Researcher: The target is a recombinase family protein: MEKSKVFIYCRVSSCELRNLLDYQENTLRDLVCSINMNVVAVVKEVSNGKNSYTRGMQTLIHYISSQKIDSIAVYAQIRICIFNDLYAEFQMICDKYNVEIMTISSMKELYSIRLF

The starting minibinder is: NNEEEDEDLTEEEKKAKKKLLEIAEEMLYAADLAEAPDLSEEEIKELFAKAEEIYNKLYDIYEKYPKVLDEERFKSMADLFLGEIYQSRLENQ

In silico complex, binder last:
């Protein structure tokens, strides 16, 4: 039984909040495991949102375009981008390569469904 | 060639665009704090007060400079930000 391959992307806006990156990763790992999926990559970075093409995001886009993953797990949409038009562009890339974006909320919904 | 994106903006609008980016930075920081697992009730009240302050700054840009921040972008940013603040508070109980 082949499990879905998941890329975990974690981001905080400032260096003093680095401890929250571990919290994001641990929370996301627990949820990905609860819905029977496999974590294959994790990126944790600090970015204040002024640069949309951080090294972490470039790594993620590389995994998407190389078809190395089936899903992306993030804490919330705002962690990818607060500007919805830029998020829509990112979503179009994901759609092109059949990669699904999952949030805490969407994974909790899937967990509830799978229990039944 | 960093002025190409601003070529059609007045100087006042360029200042507003810079302020919008600073507001976005404030929004991301507040959203980070909302994720913290150990917020006290006082810290949560301060977070909501700060979120309201940030929302008002964003609304002010939208109201005064629609070329910099149109209605659709204002609503999407505000919804994403406030949604994150409220959702994280519920999960932090």
């Amino acid at each position: 039984m082949e499990k879905s391959k998941v890329f975990i992307y974690c981001r905080v806006s400032s260096c003093e909040l680095r401890n929250l990156l571990d919290y994001q990763e641990n929370t996301l790992r627990d949820l990905v495991c609860s819905i029977n999926m496999n974590v294959v990559a994790v990126v944790k970075e600090v970015s204040n949102g002024k640069n949309s093409y951080t090294r972490g995001m470039q790594t993620l886009i590389h995994y998407i375009s190389s078809q190395k993953i089936d899903s992306i797990a993030v804490y919330a949409q705002i962690r990818i981008c607060i500007f919805n038009d830029l998020y829509a562009e990112f979503q179009m890339i994901c759609d092109k390569y059949n990669v699904e974006i999952m949030t805490i909320s969407s994974m909790k919904e899937l967990y509830s469904i799978r229990l039944f | 060639n960093n002025e190409e994106e601003d070529e059609d903006l007045t100087e006042e609008e360029k200042k507003a665009k810079k302020k919008l980016l600073e507001i976005a930075e404030e929004m991301l920081y507040a959203a980070d704090l909302a994720e913290a697992p150990d917020l006290s009730e006082e810290e949560i009240k301060e977070l909501f007060a700060k979120a309201e302050e940030i929302y008002n700054k964003l609304y002010d840009i939208y109201e005064k400079y629609p070329k910099v921040l149109d209605e659709e972008r204002f609503k999407s940013m505000a919804d994403l930000f406030l949604g994150e603040i409220y959702q994280s508070r519920l999960e932090n109980q």

Modeller: All structures and binding changes here are computed predictions, not measurements.

Researcher: Is the version with p.Ala24Ser, p.Glu25Asp and p.Phe81Leu a better binder than the starting design?

Modeller: No, it is predicted to be far poorer. Binder Ala24 originally rests on target Phe83 and Glu25 on target Asn48, while Phe81 has no stable contact. The variant has no reliable placement, so the cause is unclear. The starting design remains the parent sequence, which only an improvement replaces.

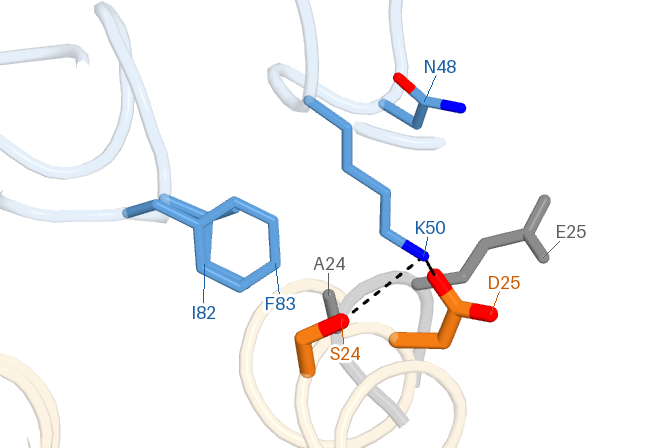
Substitutions p.Ala24Ser and p.Glu25Asp near target Asn48 and Phe83, with old side chains gray, new ones orange and target residues blue. In every panel, a dashed line is a polar contact in that particular model; only those that persist from model to model count as bonds in the text.

Researcher: Could p.Leu28Asp with p.Glu91Gln boost binding?

Modeller: Yes, predicted binding rises, making this the parent sequence. In binder helix 2, Leu28 lies against target Arg11 and Ile78. Asp28 instead forms salt bridges with target Arg11 and Arg79 and a hydrogen bond to the Gly49 backbone. In helix 4, Gln91 hydrogen-bonds to target Lys108, which Glu91 only grazes. A carboxylate plausibly suits those arginines better than leucine, though either substitution could be responsible.

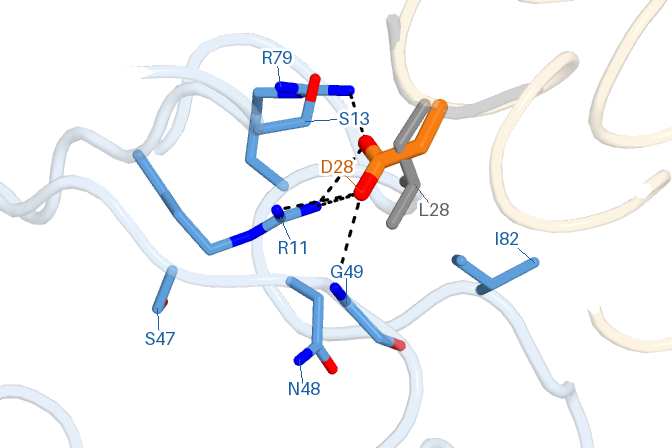
Substitution p.Leu28Asp near target Arg11, Gly49 and Arg79.

Researcher: Does the variant with p.Glu25Gln, p.Ala31Leu and p.Glu84Arg outperform the parent sequence?

Modeller: No, it underperforms badly in the prediction, with no dependable pose. In the parent sequence, Glu25 pairs with target Lys50, while Ala31 and Glu84 touch target Ile78. Losing negative charge near a basic surface, or crowding position 31, might explain it.

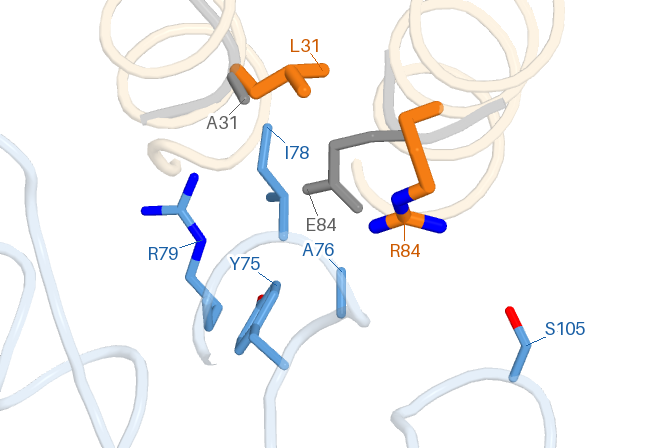
Substitutions p.Glu84Arg and p.Ala31Leu near target Ile78 and Arg79.

Researcher: In which direction does p.Asp32Trp push binding?

Modeller: Sharply downward, as modelled, leaving the complex uncertain. Binder Asp32 nestles against target Val12 and Leu17, hydrogen-bonds to the Ser13 side chain and backbone, and forms a salt bridge with Arg79. Tryptophan is probably too bulky for this polar network and cannot supply the charge.

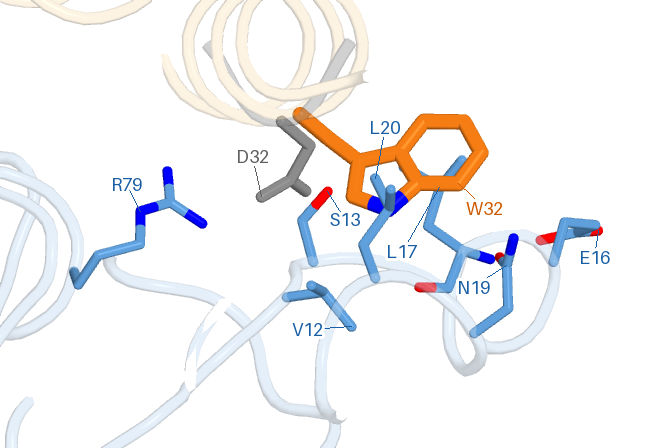
Substitution p.Asp32Trp, overlaid on the parent pose, near target Ser13 and Arg79.

Researcher: Do p.Asp28Asn, p.Leu33Ile and p.Gln91Leu make a better binder?

Modeller: No, a much poorer one is predicted, without a credible pose. The binder gives up the charge facing target Arg11 and Arg79 and the amide bonding to target Lys108. Those losses seem likelier causes than changing binder Leu33, which only brushes target Leu17.

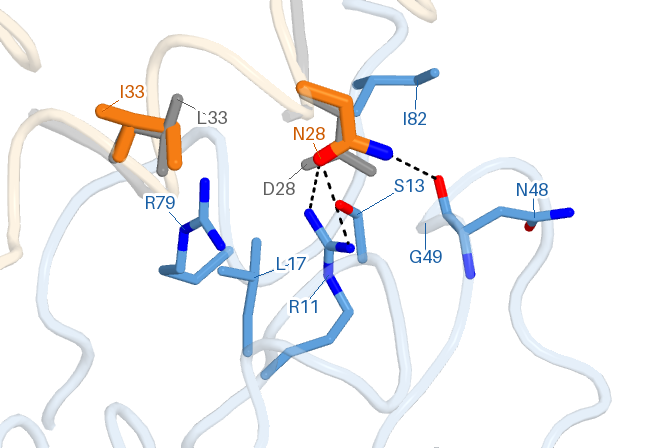
Substitutions p.Asp28Asn and p.Leu33Ile near target Arg11, Leu17 and Arg79.

Researcher: Could p.Glu35Ser with p.Arg73Ile strengthen binding?

Modeller: No, it is expected to stay level. Binder Glu35 bonds to target Gln24 and Arg79 and touches Tyr75; serine keeps only the Tyr75 contact. Binder position 73 loses a faint contact with target Phe83. The polar bonds of Glu35 thus appear to bring little net benefit.

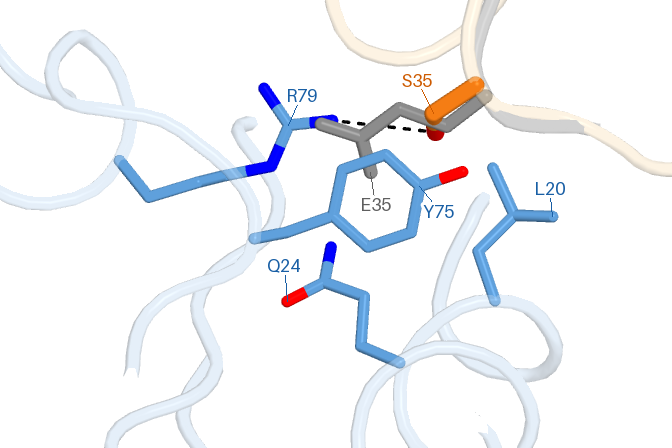
Substitution p.Glu35Ser near target Gln24, Tyr75 and Arg79.

Researcher: Does the p.Asn92Ser variant outperform the parent sequence?

Modeller: No, they are predicted to perform alike, so Asn92 stays. Serine loses the hydrogen bond to target Tyr23, suggesting that this bond near the binder's end is dispensable.

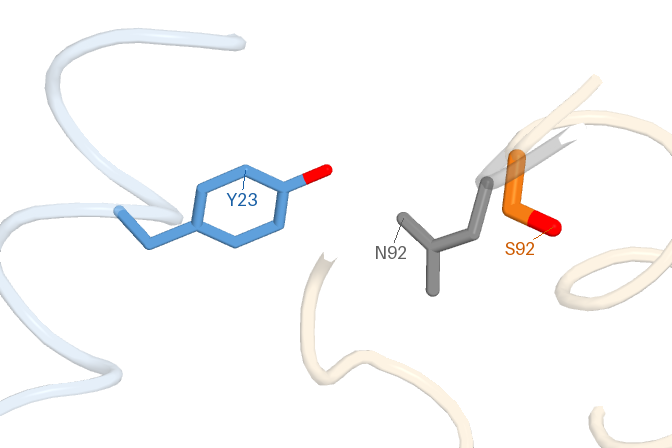
Substitution p.Asn92Ser near target Tyr23.

Researcher: Which way do p.Ala24Ile and p.Arg73Val move binding?

Modeller: Downward, in the prediction. Binder Ile24 meets target Ile82 and Phe83 as alanine does, and Val73 loses arginine's light touch on Phe83. Elsewhere, binder Gln91 loses its bond to target Lys108. These contacts offer no clear explanation.

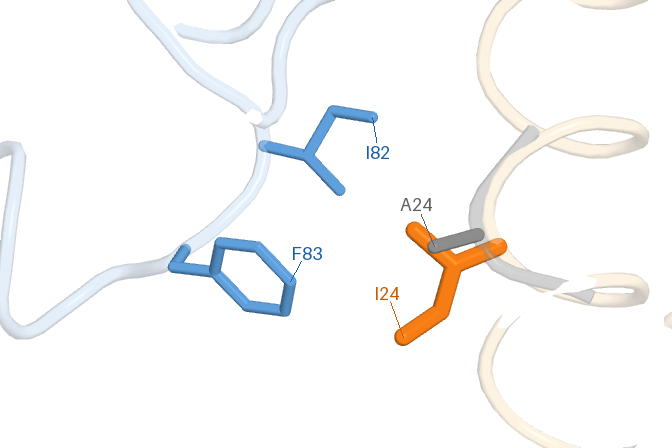
Substitution p.Ala24Ile near target Ile82 and Phe83.

Researcher: Is the binder better with p.Pro37Glu and p.Gln91Thr?

Modeller: No, it is modelled as far poorer. Binder loop position 37 still contacts target Tyr23, but Thr91 merely skims target Ile104 and Lys108, without glutamine's hydrogen bond. Threonine may be too short, or the loop may need proline's rigidity.

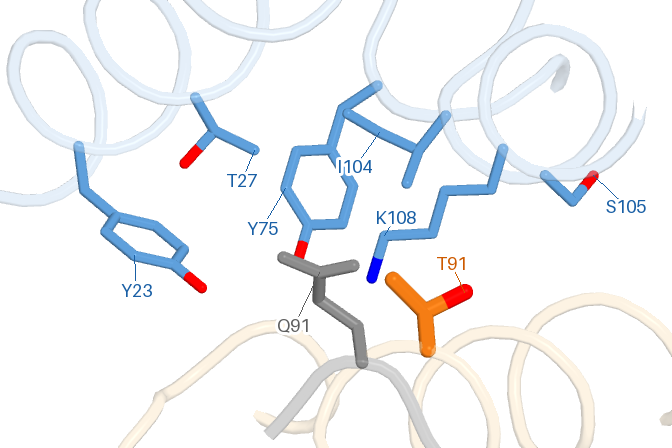
Substitution p.Gln91Thr near target Ile104 and Lys108.

Researcher: Could p.Ala31Asp with p.Glu35Asp boost binding?

Modeller: No, predicted binding falls steeply. Binder Asp31 gains a salt bridge to target Arg79, while the shortened Asp35 loses its bonds to target Arg79 and Gln24. Binder Asp28 also releases the target Gly49 backbone. Placing another acid in an already acidic stretch, against hydrophobic target Ile78, may cost more than the new bridge repays.

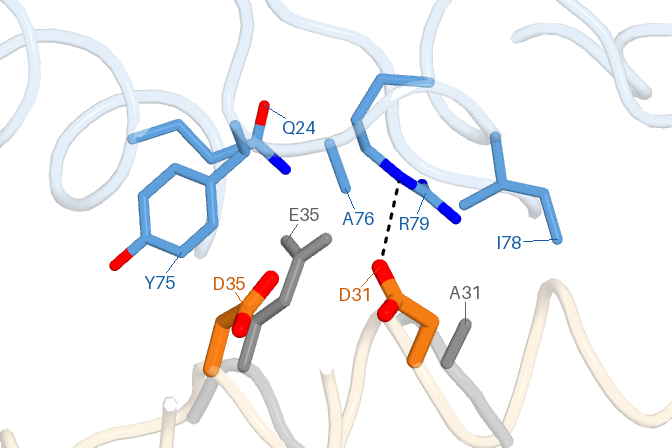
Substitutions p.Glu35Asp and p.Ala31Asp near target Gln24, Ile78 and Arg79.

Researcher: Does the p.Glu35Met variant outperform the parent sequence?

Modeller: Yes, it is predicted to, and it becomes the parent sequence. Methionine trades glutamate's hydrogen bond and salt bridge for packing against target Gln24, Tyr75 and Arg79. A long, neutral side chain probably fills this spot without the cost of stripping water from a charge.

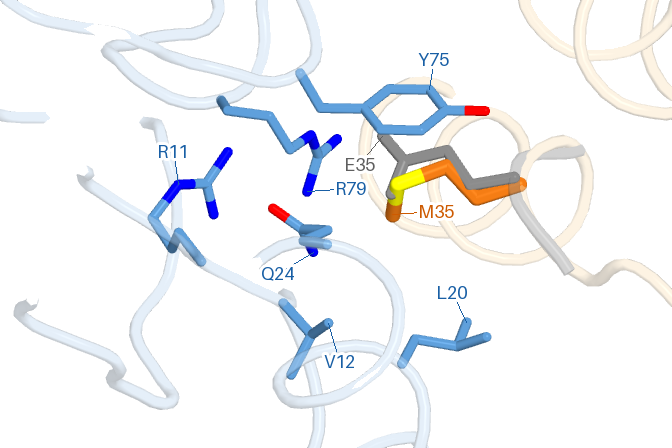
Substitution p.Glu35Met near target Gln24, Tyr75 and Arg79.

Researcher: In which direction do p.Ala24Leu, p.Asp28Gln and p.Gln91Glu push binding?

Modeller: Downward, as computed. Binder Leu24 keeps contact with target Ile82 and Phe83. Gln28 exchanges aspartate's salt bridges for hydrogen bonds to target Arg11 and the Asn48 backbone, and Glu91 turns the hydrogen bond with target Lys108 into a salt bridge. Binder Leu21, Glu25 and Ala31 lose packing, but no single cause stands out.

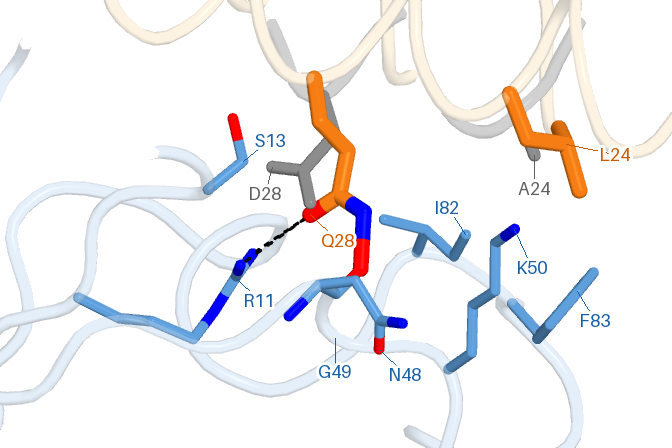
Substitutions p.Asp28Gln and p.Ala24Leu near target Arg11, Asn48 and Phe83.

Researcher: Is the version with p.Asp28Val, p.Tyr29Phe and p.Met35Arg a better binder?

Modeller: No, it is predicted to be much poorer and cannot be placed reliably. Valine cannot bond to the target arginines, phenylalanine lacks the hydroxyl of a tyrosine that initially bonds to target Glu16, and arginine brings positive charge toward target Arg79. Any of these could hurt.

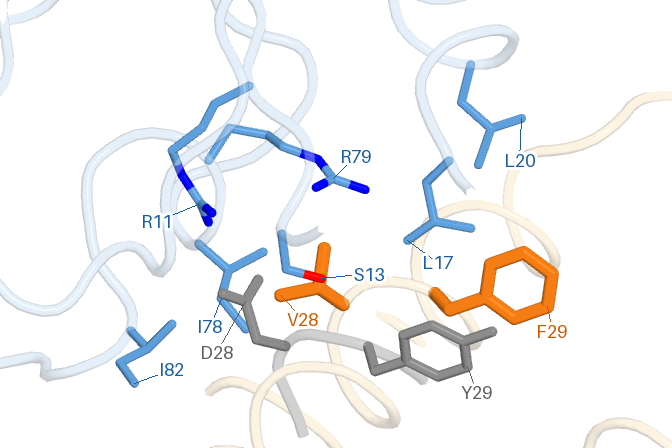
Substitutions p.Asp28Val and p.Tyr29Phe near target Arg11, Leu17 and Arg79.

Researcher: Could p.Ala24Leu, p.Asp28Gln and p.Glu84His boost binding?

Modeller: Yes, modelled binding improves, and all three enter the parent sequence. Binder Gln28 again bonds to target Arg11 and Asn48, while Leu24 makes only glancing contact. Binder Glu84 touches target Ala76 and Ile78 and bonds to the Gln77 backbone; histidine instead lies against target Tyr75 and Ile78 and hydrogen-bonds to Arg79, as does the binder's Ala31 backbone. The first two substitutions fare worse alongside p.Gln91Glu, so the difference points to gaining His84, keeping Gln91, or both.

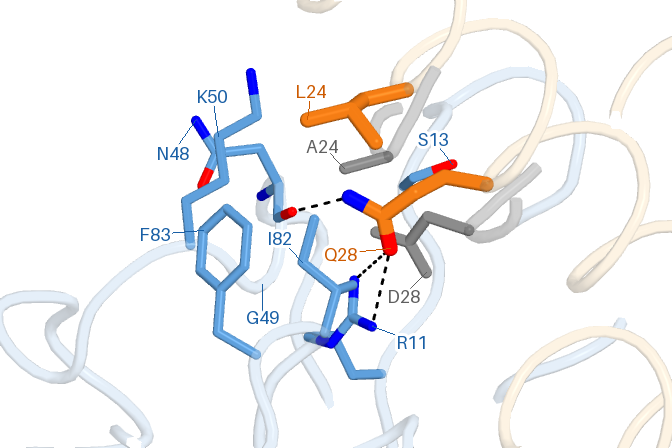
Substitutions p.Asp28Gln and p.Ala24Leu near target Arg11, Asn48 and Ile82.

Researcher: Does the variant with p.Asp32Arg and p.Leu33Ala outperform the parent sequence?

Modeller: No, it is expected to underperform severely, and no trustworthy pose emerges. Binder Leu33 hardly reaches target Leu17 and Leu20, so suspicion falls on position 32, where a long cation replaces the acid holding target Ser13 and Arg79.

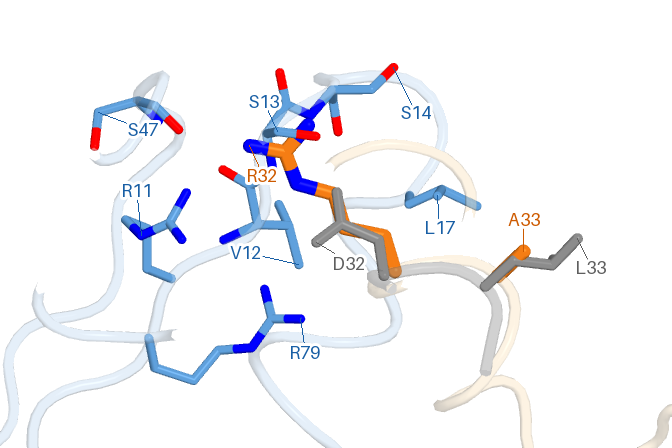
Substitutions p.Asp32Arg and p.Leu33Ala, overlaid on the parent pose, near target Ser13, Leu17 and Arg79.

Researcher: Which way do p.Asp32Glu, p.Ser88Asn and p.Asn92Val push binding?

Modeller: Far downward, in the prediction. Binder Glu32 keeps aspartate's bonds, Asn88 adds a hydrogen bond to target Tyr75, and Val92 loses the seemingly dispensable one to target Tyr23. That hardly explains the drop. The longer acid might displace its neighbours, since binder Ala31 loses its bond to target Arg79 and binder His84 leaves target Ile78.

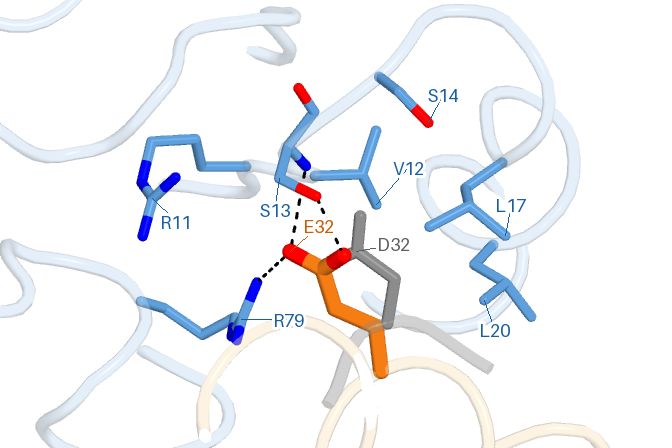
Substitution p.Asp32Glu near target Val12, Ser13 and Arg79.

Researcher: Do p.Met35Glu and p.Asp38Gly give a better binder?

Modeller: No, a poorer one is predicted. Binder Glu35 regains its bonds to target Gln24 and Arg79, but binder His84 loses its own to that arginine. Loop position 38 has no lasting contact either way. This agrees with the earlier preference for methionine, although glycine may also loosen the loop.

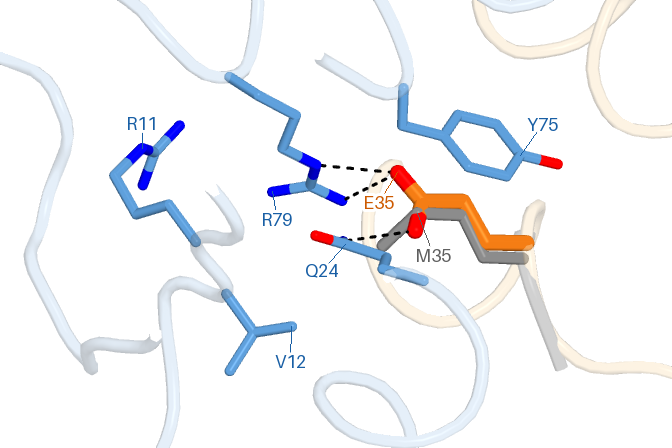
Substitution p.Met35Glu near target Gln24, Tyr75 and Arg79.

Researcher: Could p.Met27Ile with p.Tyr29Gln strengthen binding?

Modeller: No, computed binding weakens. Binder Met27 leans on target Ile82, and Tyr29 on target Ser14 and Leu17. Their replacements only graze target Ile78 and Ser13, respectively, so lost packing is the likely cause.

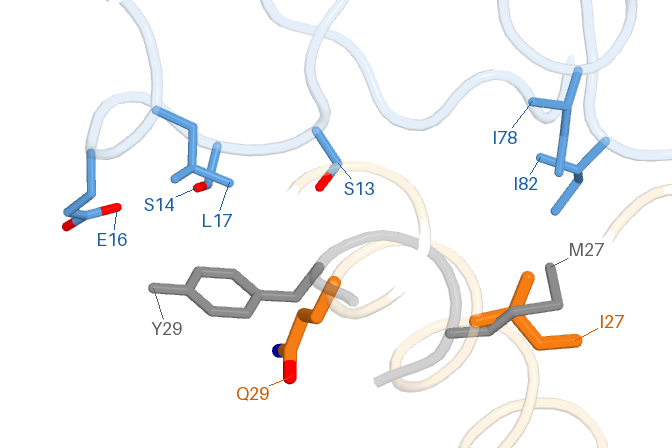
Substitutions p.Tyr29Gln and p.Met27Ile near target Ser14, Leu17 and Ile82.

Researcher: Which design is best overall?

Modeller: The one carrying p.Ala24Leu, p.Leu28Gln, p.Glu35Met, p.Glu84His and p.Glu91Gln relative to the start. It is predicted to bind far better, with a confidently modelled interface.

Its sequence is: NNEEEDEDLTEEEKKAKKKLLEILEEMQYAADLAMAPDLSEEEIKELFAKAEEIYNKLYDIYEKYPKVLDEERFKSMADLFLGHIYQSRLQNQ

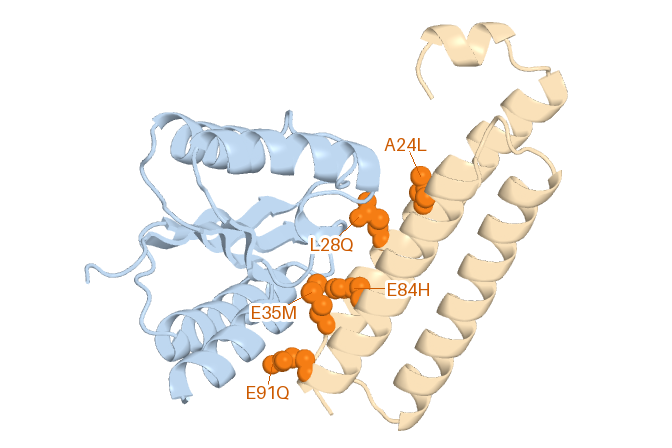
The final complex, with the target pale blue, the binder pale orange and side chains that differ from the start as orange spheres.

Researcher: What does this target want from a binder?

Modeller: The predictions favor helices 2 and 4 gathered around target Arg79. The clearest evidence supports a short acid at binder position 32, bonding to target Ser13 and Arg79, and methionine at 35, against target Gln24 and Tyr75.

Combined substitutions suggest the rest: aspartate or glutamine at binder position 28 facing target Arg11, histidine at 84 against target Tyr75 and Ile78, and glutamine at 91 reaching target Lys108. Binder Met27 and Tyr29 appear to supply useful packing, while position 92 tolerates serine.

The predictions disfavor variants with larger residues at binder positions 31 or 32, arginine at 35 or 84, or valine or asparagine at 28, though most of these are never isolated. They also caution against chasing salt bridges, since at position 35 neutral packing does better.